The starting design is a 120-residue nanobody (VHH) that sits with all three CDR loops against a largely helical surface of the acyl-CoA-binding protein from Deinococcus. The structures are computed, and every change in binding described here is a model's prediction of how well the interface holds together, not a measurement.

Target sequence: MTPFEQAQLDVKTLTRKPGVPELLQLYALYKQGSLGDVQGDRPRGFDLAGGAKFDAWAALSGTPPEQAQEEYVALVMKLRAAELSVMD

Starting nanobody: QVQLQESGGGLVQAGGSLRLSCAASGSILNINDSDWDRQAPGKQRELVATILLFDFTLYADSVKGRFTISRDNAKNTVYLQMNSLKPEDTAVYYCNADALVRGELGEDYWGQGTQVTVSS

A model of the two together, with the target as the first chain:
């Protein structure tokens, strides 16, 4: 299993819910690492939350997918470290 | 191969309710996030509801308070409970899932859509 695949499973083992900015960044890095640059137009007629997903992914445009995968892994490790600090 | 199958659409009177289901099948290790989109004739496709990690949910303003997205990870199924339906909710509803299959990069998977028609 690749580090990127493992991180997608590991993030679900967190017992504390990440904040909204971290959830959007996880979403965006996952999408950029998996699919590359966002396609299509920013959603119209629209609540801020739907635009926030698009904008988070679009902000990563041009990032090589492999780099986005590494950043995803790093963010998951950071979140896990905050919980694992009470373990050896 | 991952396949998504929507169900639960149909004809309903204004003020009524429908529950859409989106069942994912295939060799799936994980589903990261899921969306419901809709497209009315002659209109652009719009995001209706999304569910992210930790069941964090987001809704279009036009459906907030009336629609609820949820999922059952044991069944790889995402739901959209639609209450207090209005004629302007008439559209084809599409589900999406970003699914992890071992040895592959994640992909967006889409269903074929289910028609919802709300009569006045």
């Amino acid at each position: 299993m690749t580090p990127f695949e493992q991180a997608q499973l590991d993030v679900k083992t967190l017992t504390r819910k990440p904040g909204v900015p971290e959830l959007l960044q996880l979403y965006a890095l996952y999408k950029q690492g998996s699919l590359g640059d966002v396609q299509g137009d920013r959603p119209r007629g629209f609540d801020l939350a739907g635009g926030a997903k698009f904008d988070a992914w679009a902000a990563l445009s041009g990032t090589p997918p492999e780099q986005a995968q590494e950043e995803y892994v790093a963010l998951v490790m950071k979140l896990r470290a905050a919980e694992l600090s009470v373990m050896d | 191969q991952v396949q998504l199958q929507e169900s639960g659409g149909g004809l309903v009177q204004a003020g009524g309710s429908l529950r859409l289901s989106c069942a994912a099948s295939g060799s799936i290790l994980n589903i990261n996030d899921s969306d419901w989109d809709r497209q009315a004739p002659g209109k652009q496709r719009e995001l209706v509801a999304t569910i992210l990690l930790f069941d964090f949910t987001l809704y279009a303003d036009s459906v907030k308070g009336r629609f609820t997205i949820s999922r059952d990870n044991a069944k790889n199924t995402v739901y959209l409970q639609m209450n207090s339906l209005k004629p302007e909710d008439t559209a084809v509803y599409y589900c999406n899932a970003d699914a992890l299959v071992r040895g592959e990069l994640g992909e967006d998977y889409w269903g074929q859509g289910t028609q919802v028609t709300v009569s006045s």

Residues are numbered sequentially along each chain, without an antibody numbering scheme. In CDR1, Asp33 and Asp35 form salt bridges with target Lys53, while Asn30 and the backbone of Ile31 hydrogen-bond to target Lys12. CDR2 lays Leu53, Phe54 and Phe56 across a mostly nonpolar stretch from target Val11 to Leu23. In CDR3, Asp98 and Asp108 pair with target Lys31. This design is the current lead until a mutant improves on it.

The first mutant is Leu53Phe + Arg102Tyr. Leu53 rests against target Val11 and Lys12, and Arg102 only grazes target Met1 and Glu5. The pair is expected to hurt binding and is dropped. Phe53 keeps Val11 but trades Lys12 for Leu26, Tyr102 leans on Met1, and binder Asn30 leaves target Leu9. The ring may fit less well than leucine, though either edit could be responsible.

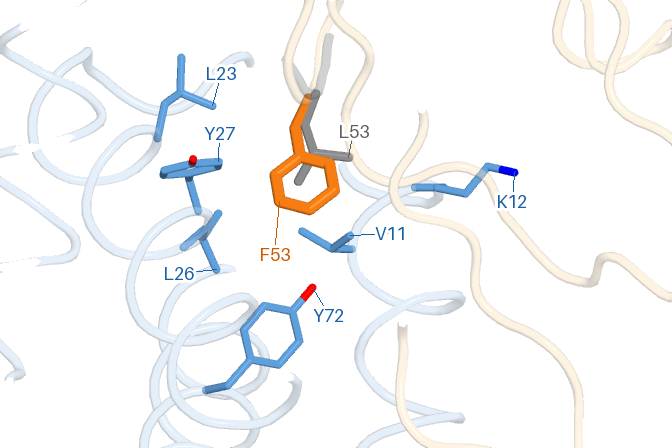
Leu53Phe near target Val11, Lys12 and Leu26, with the old side chain gray, the new one orange and target residues blue. Dashes in these pictures mark polar contacts in a single prediction; the description keeps to bonds found in a majority of the models.

Asp35Glu + Phe54His changes an acid paired with target Lys53 and a ring lying against target Leu14, Lys17 and Pro18. Predicted binding is about the same, so the current lead stays. Glu35 keeps the salt bridge, and His54 keeps the ring's contacts while adding a hydrogen bond to the backbone of target Val11. Binder Asp61 gains a backbone hydrogen bond with target Asp47, but Asp33 loses its bridge to Lys53. Both edits preserve the basic chemistry, an acid and a flat ring, which probably explains the tolerance.

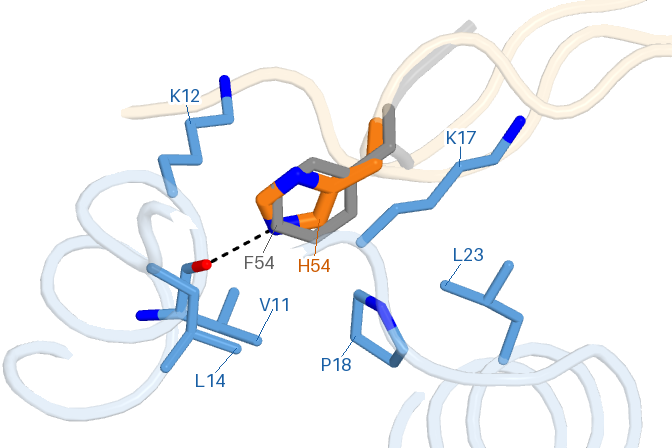
Phe54His beside target Val11, Leu14, Lys17 and Pro18.

In Ile31Asp + Thr50Trp, the original isoleucine bonds through its backbone to target Lys12, and the threonine touches and hydrogen-bonds to target Lys53. This mutant is expected to hurt badly and is discarded. The model cannot place it on the target with confidence, so there are no new contacts to read. Tryptophan may be too large for the space beside Lys53, or a charge at position 31 may unsettle CDR1.

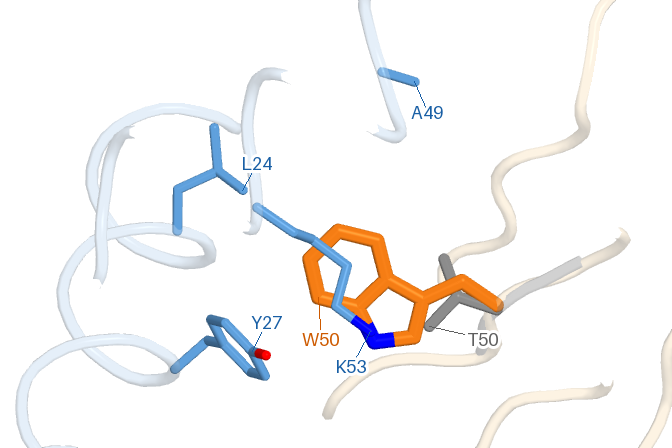
Thr50Trp, laid onto the earlier design's pose, with target Leu24, Tyr27, Ala49 and Lys53.

Glu104Tyr alone replaces a CDR3 residue that hardly reaches target Glu5. No real change in binding is expected, and the edit is not kept. The tyrosine is just as peripheral, so its ring seems to have nothing to engage. Elsewhere, the Asn32 hydrogen bond to target Tyr30 and the Asp33 bridge to target Lys53 disappear at no apparent cost.

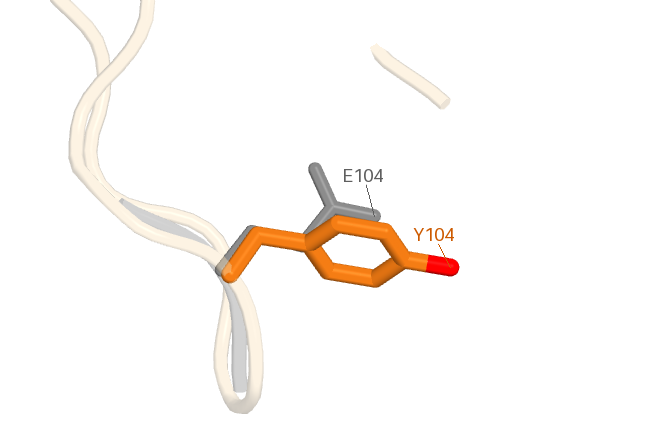
Glu104Tyr, with no target residue close enough to be drawn.

Next comes Asn32Pro + Phe56Gly. Asn32 hydrogen-bonds to target Gln8 and Tyr30, and Phe56 covers target Val20 and Leu23. The edits are expected to hurt severely, leaving the current lead in place. No reliable bound arrangement emerges. Proline removes hydrogen-bonding groups and constrains the loop, while glycine strips away a hydrophobic contact, and either could account for the result.

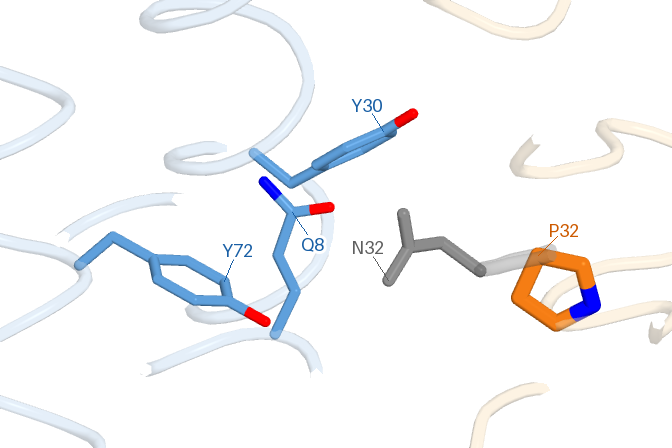
Asn32Pro with target Gln8, Tyr30 and Tyr72.

Leu29Val + Leu53Phe shortens a leucine that skims target Met1 and Leu9, and again replaces the one against target Val11 and Lys12. The combination is expected to hurt and is set aside. Val29 remains marginal, and Phe53 now rests only on Leu26. Binder Glu104 gains a backbone hydrogen bond with target Glu5, but Ile31 loses its bond to Lys12 and Asn30 leaves Leu9. Two setbacks sharing Phe53 suggest, without isolating it, that the ring disturbs the fit around Lys12.

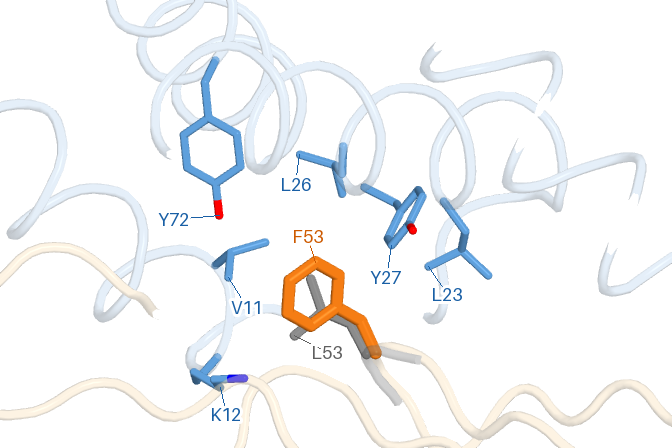
Leu53Phe among target Val11, Lys12, Leu23 and Leu26.

Val101Leu + Glu107Arg alters two CDR3 residues that lightly brush target Glu5 and Tyr30, respectively. Binding is predicted to be essentially unchanged, and neither edit is retained. Leu101 still only brushes Glu5, and Arg107 just reaches target Leu35. Binder Leu29 settles onto target Leu9, while Asn30 and Leu100 give up some packing. Both edited positions appear too far out to matter much, even with a charge reversed.

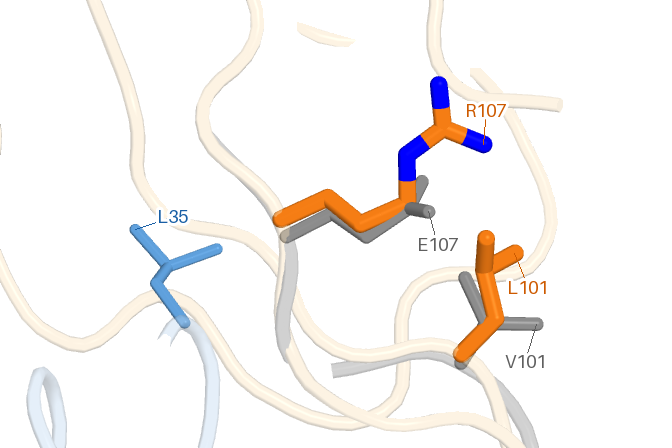
Glu107Arg and Val101Leu, with target Leu35.

Phe56Trp + Arg102Gln enlarges the ring over target Val20 and Leu23 and neutralizes the arginine on the fringe of target Met1 and Glu5. It is expected neither to help nor to hurt, so the current lead stands. Trp56 keeps both contacts and extends to target Lys17, Gln102 stays on the fringe, and the Asp33 bridge to target Lys53 is lost. The hydrophobic patch seems to accept a larger ring without clearly rewarding it.

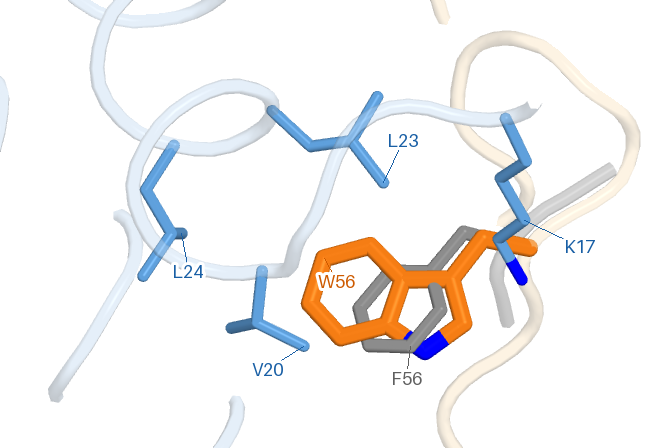
Phe56Trp over target Lys17, Val20, Leu23 and Leu24.

In Leu52Met + Leu100Ser, the first leucine lies against target Lys53 and the second against target Glu5 and Gln8. Together the edits are expected to help, and this mutant becomes the current lead. Met52 reaches target Leu23, and Ser100 hydrogen-bonds to Gln8. CDR1 also shifts: Leu29 settles against target Glu5 and Leu9, and Asn30 gives up packing against Leu9 and Lys12 while taking over Asn32's bond to Gln8. Flexible methionine may suit the nonpolar surface, and serine its polar neighbors, but their contributions cannot be separated.

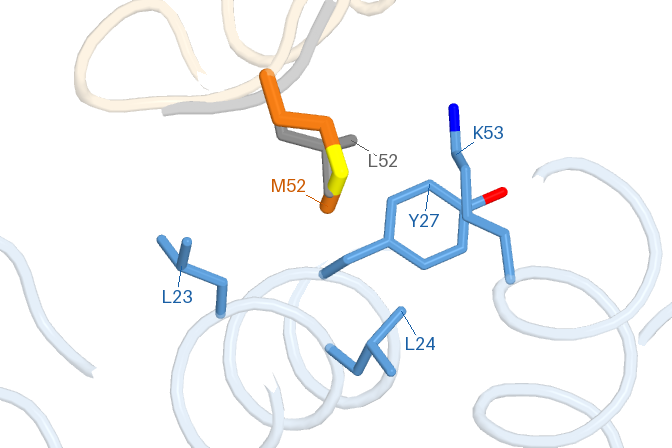
Leu52Met among target Leu23, Leu24, Tyr27 and Lys53.

Asp98Leu replaces an acid that touches target Lys31 and forms a salt bridge with it. This single edit is expected to help and joins the current lead. Leu98 nestles against target Tyr27, Tyr30 and Lys31, and binder Gly106 gains a backbone hydrogen bond with target Ser34. Two aromatic rings and the aliphatic part of a lysine make a fairly greasy site, where covering surface is probably worth more than the ion pair.

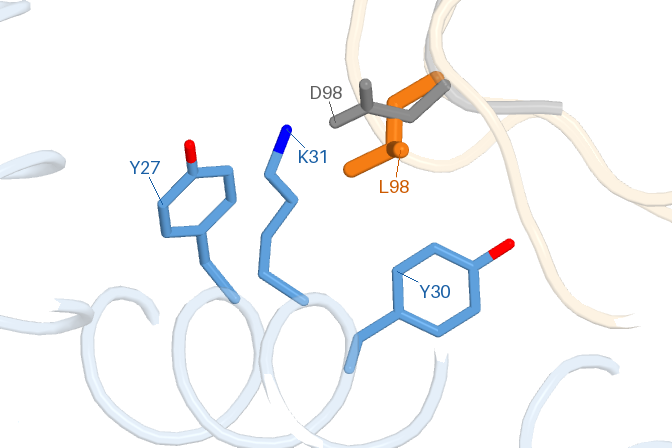
Asp98Leu against target Tyr27, Tyr30 and Lys31.

Leu98Pro + Glu104Arg changes that same leucine, along with the glutamate at the edge of target Glu5. The mutant is expected to hurt a great deal and is dropped. Pro98 holds only Tyr30, Arg104 remains peripheral, and binder Ile31 and Leu53 both let go of target Lys12. Since position 104 tolerates tyrosine, proline is the likelier cause, covering less of the site and perhaps distorting CDR3.

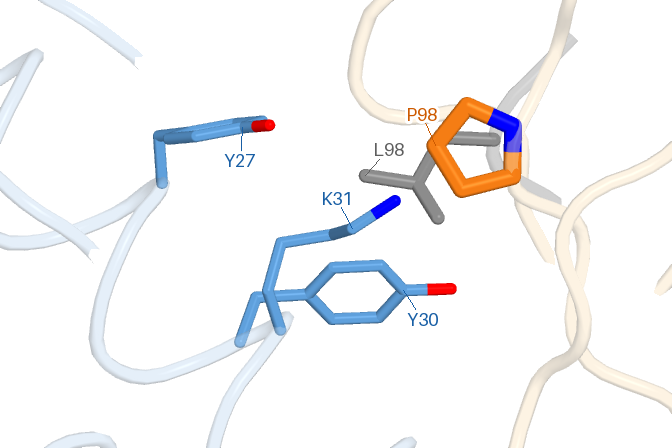
Leu98Pro with target Tyr27, Tyr30 and Lys31.

Leu29Asn + Leu58Ala replaces one leucine lying along target Glu5 and Leu9 and another touching target Ala49. These edits are expected to hurt substantially and are not carried forward. Asn29 scarcely meets Leu9, while Ala58 contacts target Phe46 and Ala49. Binder Leu47 and Phe56 also gain contacts at that end, but Leu53 leaves target Lys12 and Leu98 leaves target Tyr27. Losing nonpolar bulk may let the nanobody tilt away from more valuable contacts.

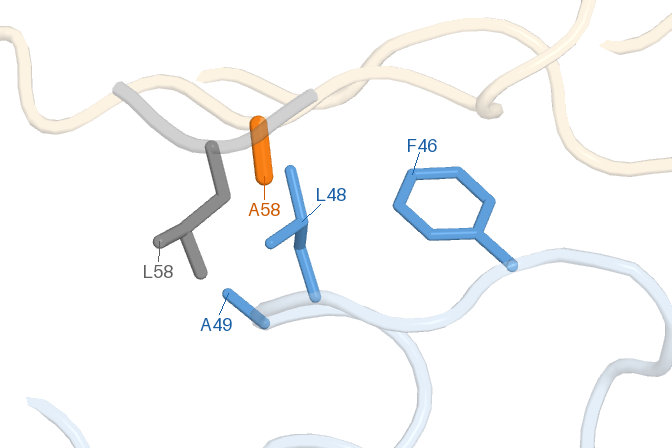
Leu58Ala near target Phe46, Leu48 and Ala49.

In the current lead, Leu53 adjoins target Val11 and Lys12, and Leu105 adjoins target Phe4 and Ser34. Leu53Arg + Leu105Arg is expected to hurt sharply, and both leucines stay. Arg53 retains only Val11 and Arg105 only Ser34. Binder Gln44 gains a contact with target Arg44, but the Ile31 bond to Lys12 breaks. Long charged side chains probably suit these nonpolar contacts poorly, and Lys12 may repel Arg53.

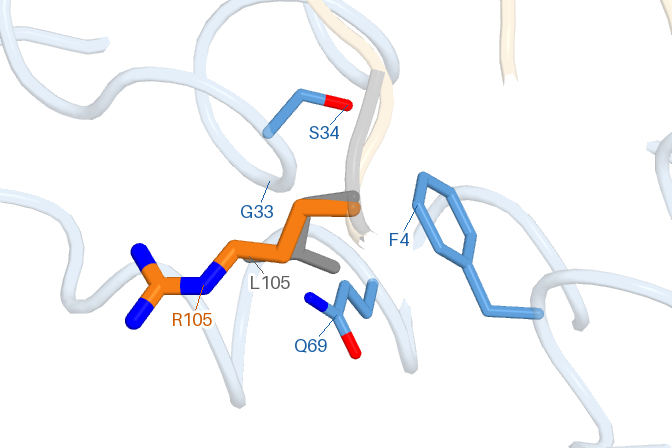
Leu105Arg near target Phe4, Gly33, Ser34 and Gln69.

Thr50His + Phe54Val replaces the threonine bonded to target Lys53 and the ring now spanning target Leu14, Lys17, Pro18 and Leu23. It is expected to hurt markedly and is discarded. His50 touches Lys53 without a hydrogen bond, and Val54 falls short of Leu23. The Asp35 bridge to Lys53 is lost, as are hydrogen bonds from Asn30 and Ile31 to target Gln8 and Lys12. As with tryptophan, a larger residue at position 50 may crowd the lysine, though the missing ring at position 54 could also matter.

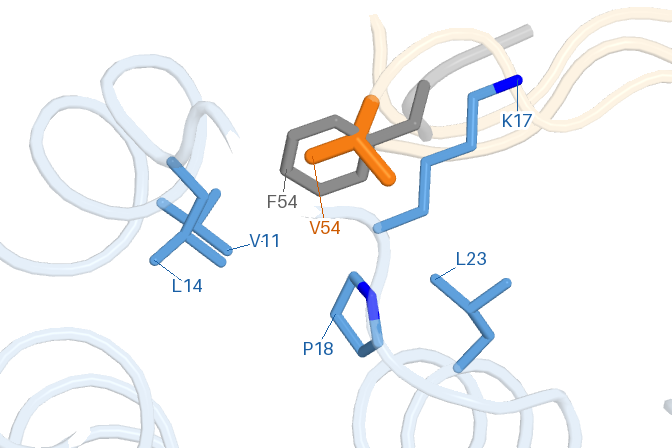
Phe54Val beside target Leu14, Lys17, Pro18 and Leu23.

Leu105Glu + Asp108Val changes the leucine against target Phe4 and Ser34 and the acid paired with target Lys31. The pair is expected to hurt heavily, so the current lead is unchanged. Glu105 leaves its old partners to hydrogen-bond with target Gln69, Val108 only skims Lys31 and Leu35, and binder Leu98 loses target Tyr27. Unlike Leu98, Val108 gains little packing in exchange for its salt bridge. Uncovering Phe4 may add to the cost.

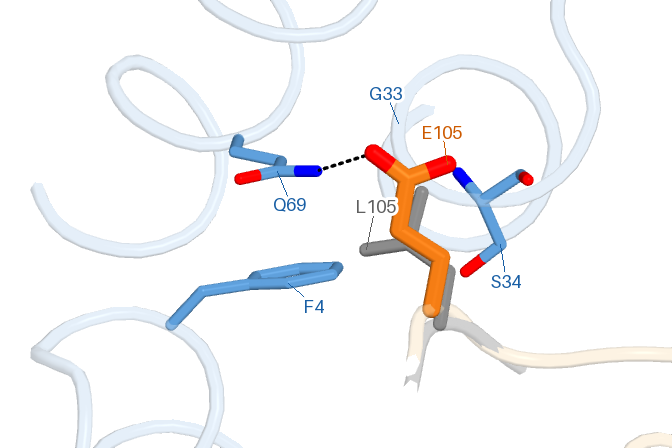
Leu105Glu with target Phe4, Ser34 and Gln69.

Leu29Phe + Asn32Glu edits the CDR1 residues resting on target Glu5 and Leu9 and on target Tyr30, respectively. This mutant is expected to help and becomes the current lead. Phe29 extends its coverage to target Met1, and Glu32 keeps Tyr30 while reaching and hydrogen-bonding to target Tyr72. Binder Leu53 adds target Leu26, although Phe54 leaves Leu23 and Ser100 loses its bond to Gln8. Both longer side chains reach new surface, and either or both may supply the gain.

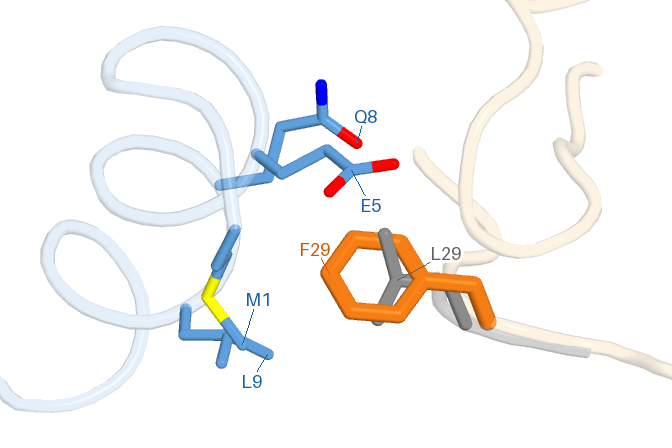
Leu29Phe along target Met1, Glu5, Gln8 and Leu9.

That mutant is the best overall. It carries Leu29Phe + Asn32Glu + Leu52Met + Asp98Leu + Leu100Ser, has a confidently modelled interface, and is predicted to bind far better than the starting design.

Final nanobody: QVQLQESGGGLVQAGGSLRLSCAASGSIFNIEDSDWDRQAPGKQRELVATIMLFDFTLYADSVKGRFTISRDNAKNTVYLQMNSLKPEDTAVYYCNALASVRGELGEDYWGQGTQVTVSS

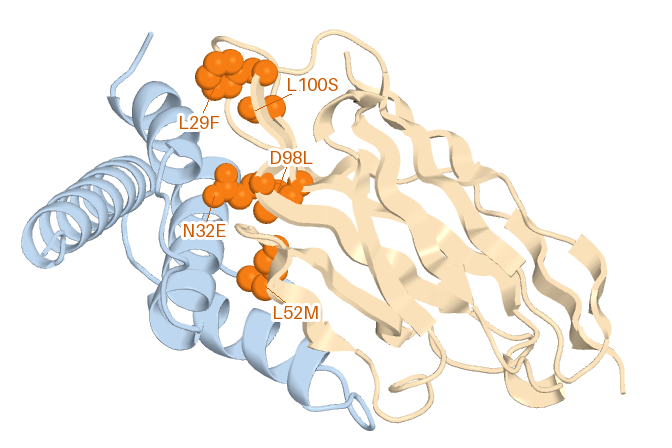
The final complex, with the target pale blue, the binder pale orange and the side chains that differ from the start as orange spheres.

Against this target, the predictions favor nonpolar coverage around a few polar anchors. The clearest preference, and the only gain traced to one edit, is leucine over aspartate at binder position 98, facing target Tyr27, Tyr30 and Lys31. Paired edits also support a large hydrophobe at 29 over target Met1 and Leu9, glutamate at 32 reaching target Tyr72, methionine at 52 near target Leu24 and Tyr27, and serine at 100. The best design keeps leucine at 53, 58 and 105, and rings at 54 and 56 for the target's Leu14 to Leu23 stretch.

The favored anchors are a small hydroxyl residue at 50 and an acid at 35 for target Lys53, an acid at 108 for target Lys31, and the Ile31 backbone bond to target Lys12, whose loss repeatedly accompanies weaker predicted binding. The Asp33 salt bridge appears dispensable, and positions 101, 102, 104 and 107 show little sign of mattering. Although the evidence comes from paired edits, the predictions argue against proline at 32 or 98, bulk at 50, phenylalanine at 53, charge at 53 or 105, and shrinking the hydrophobic side chains that cover the target.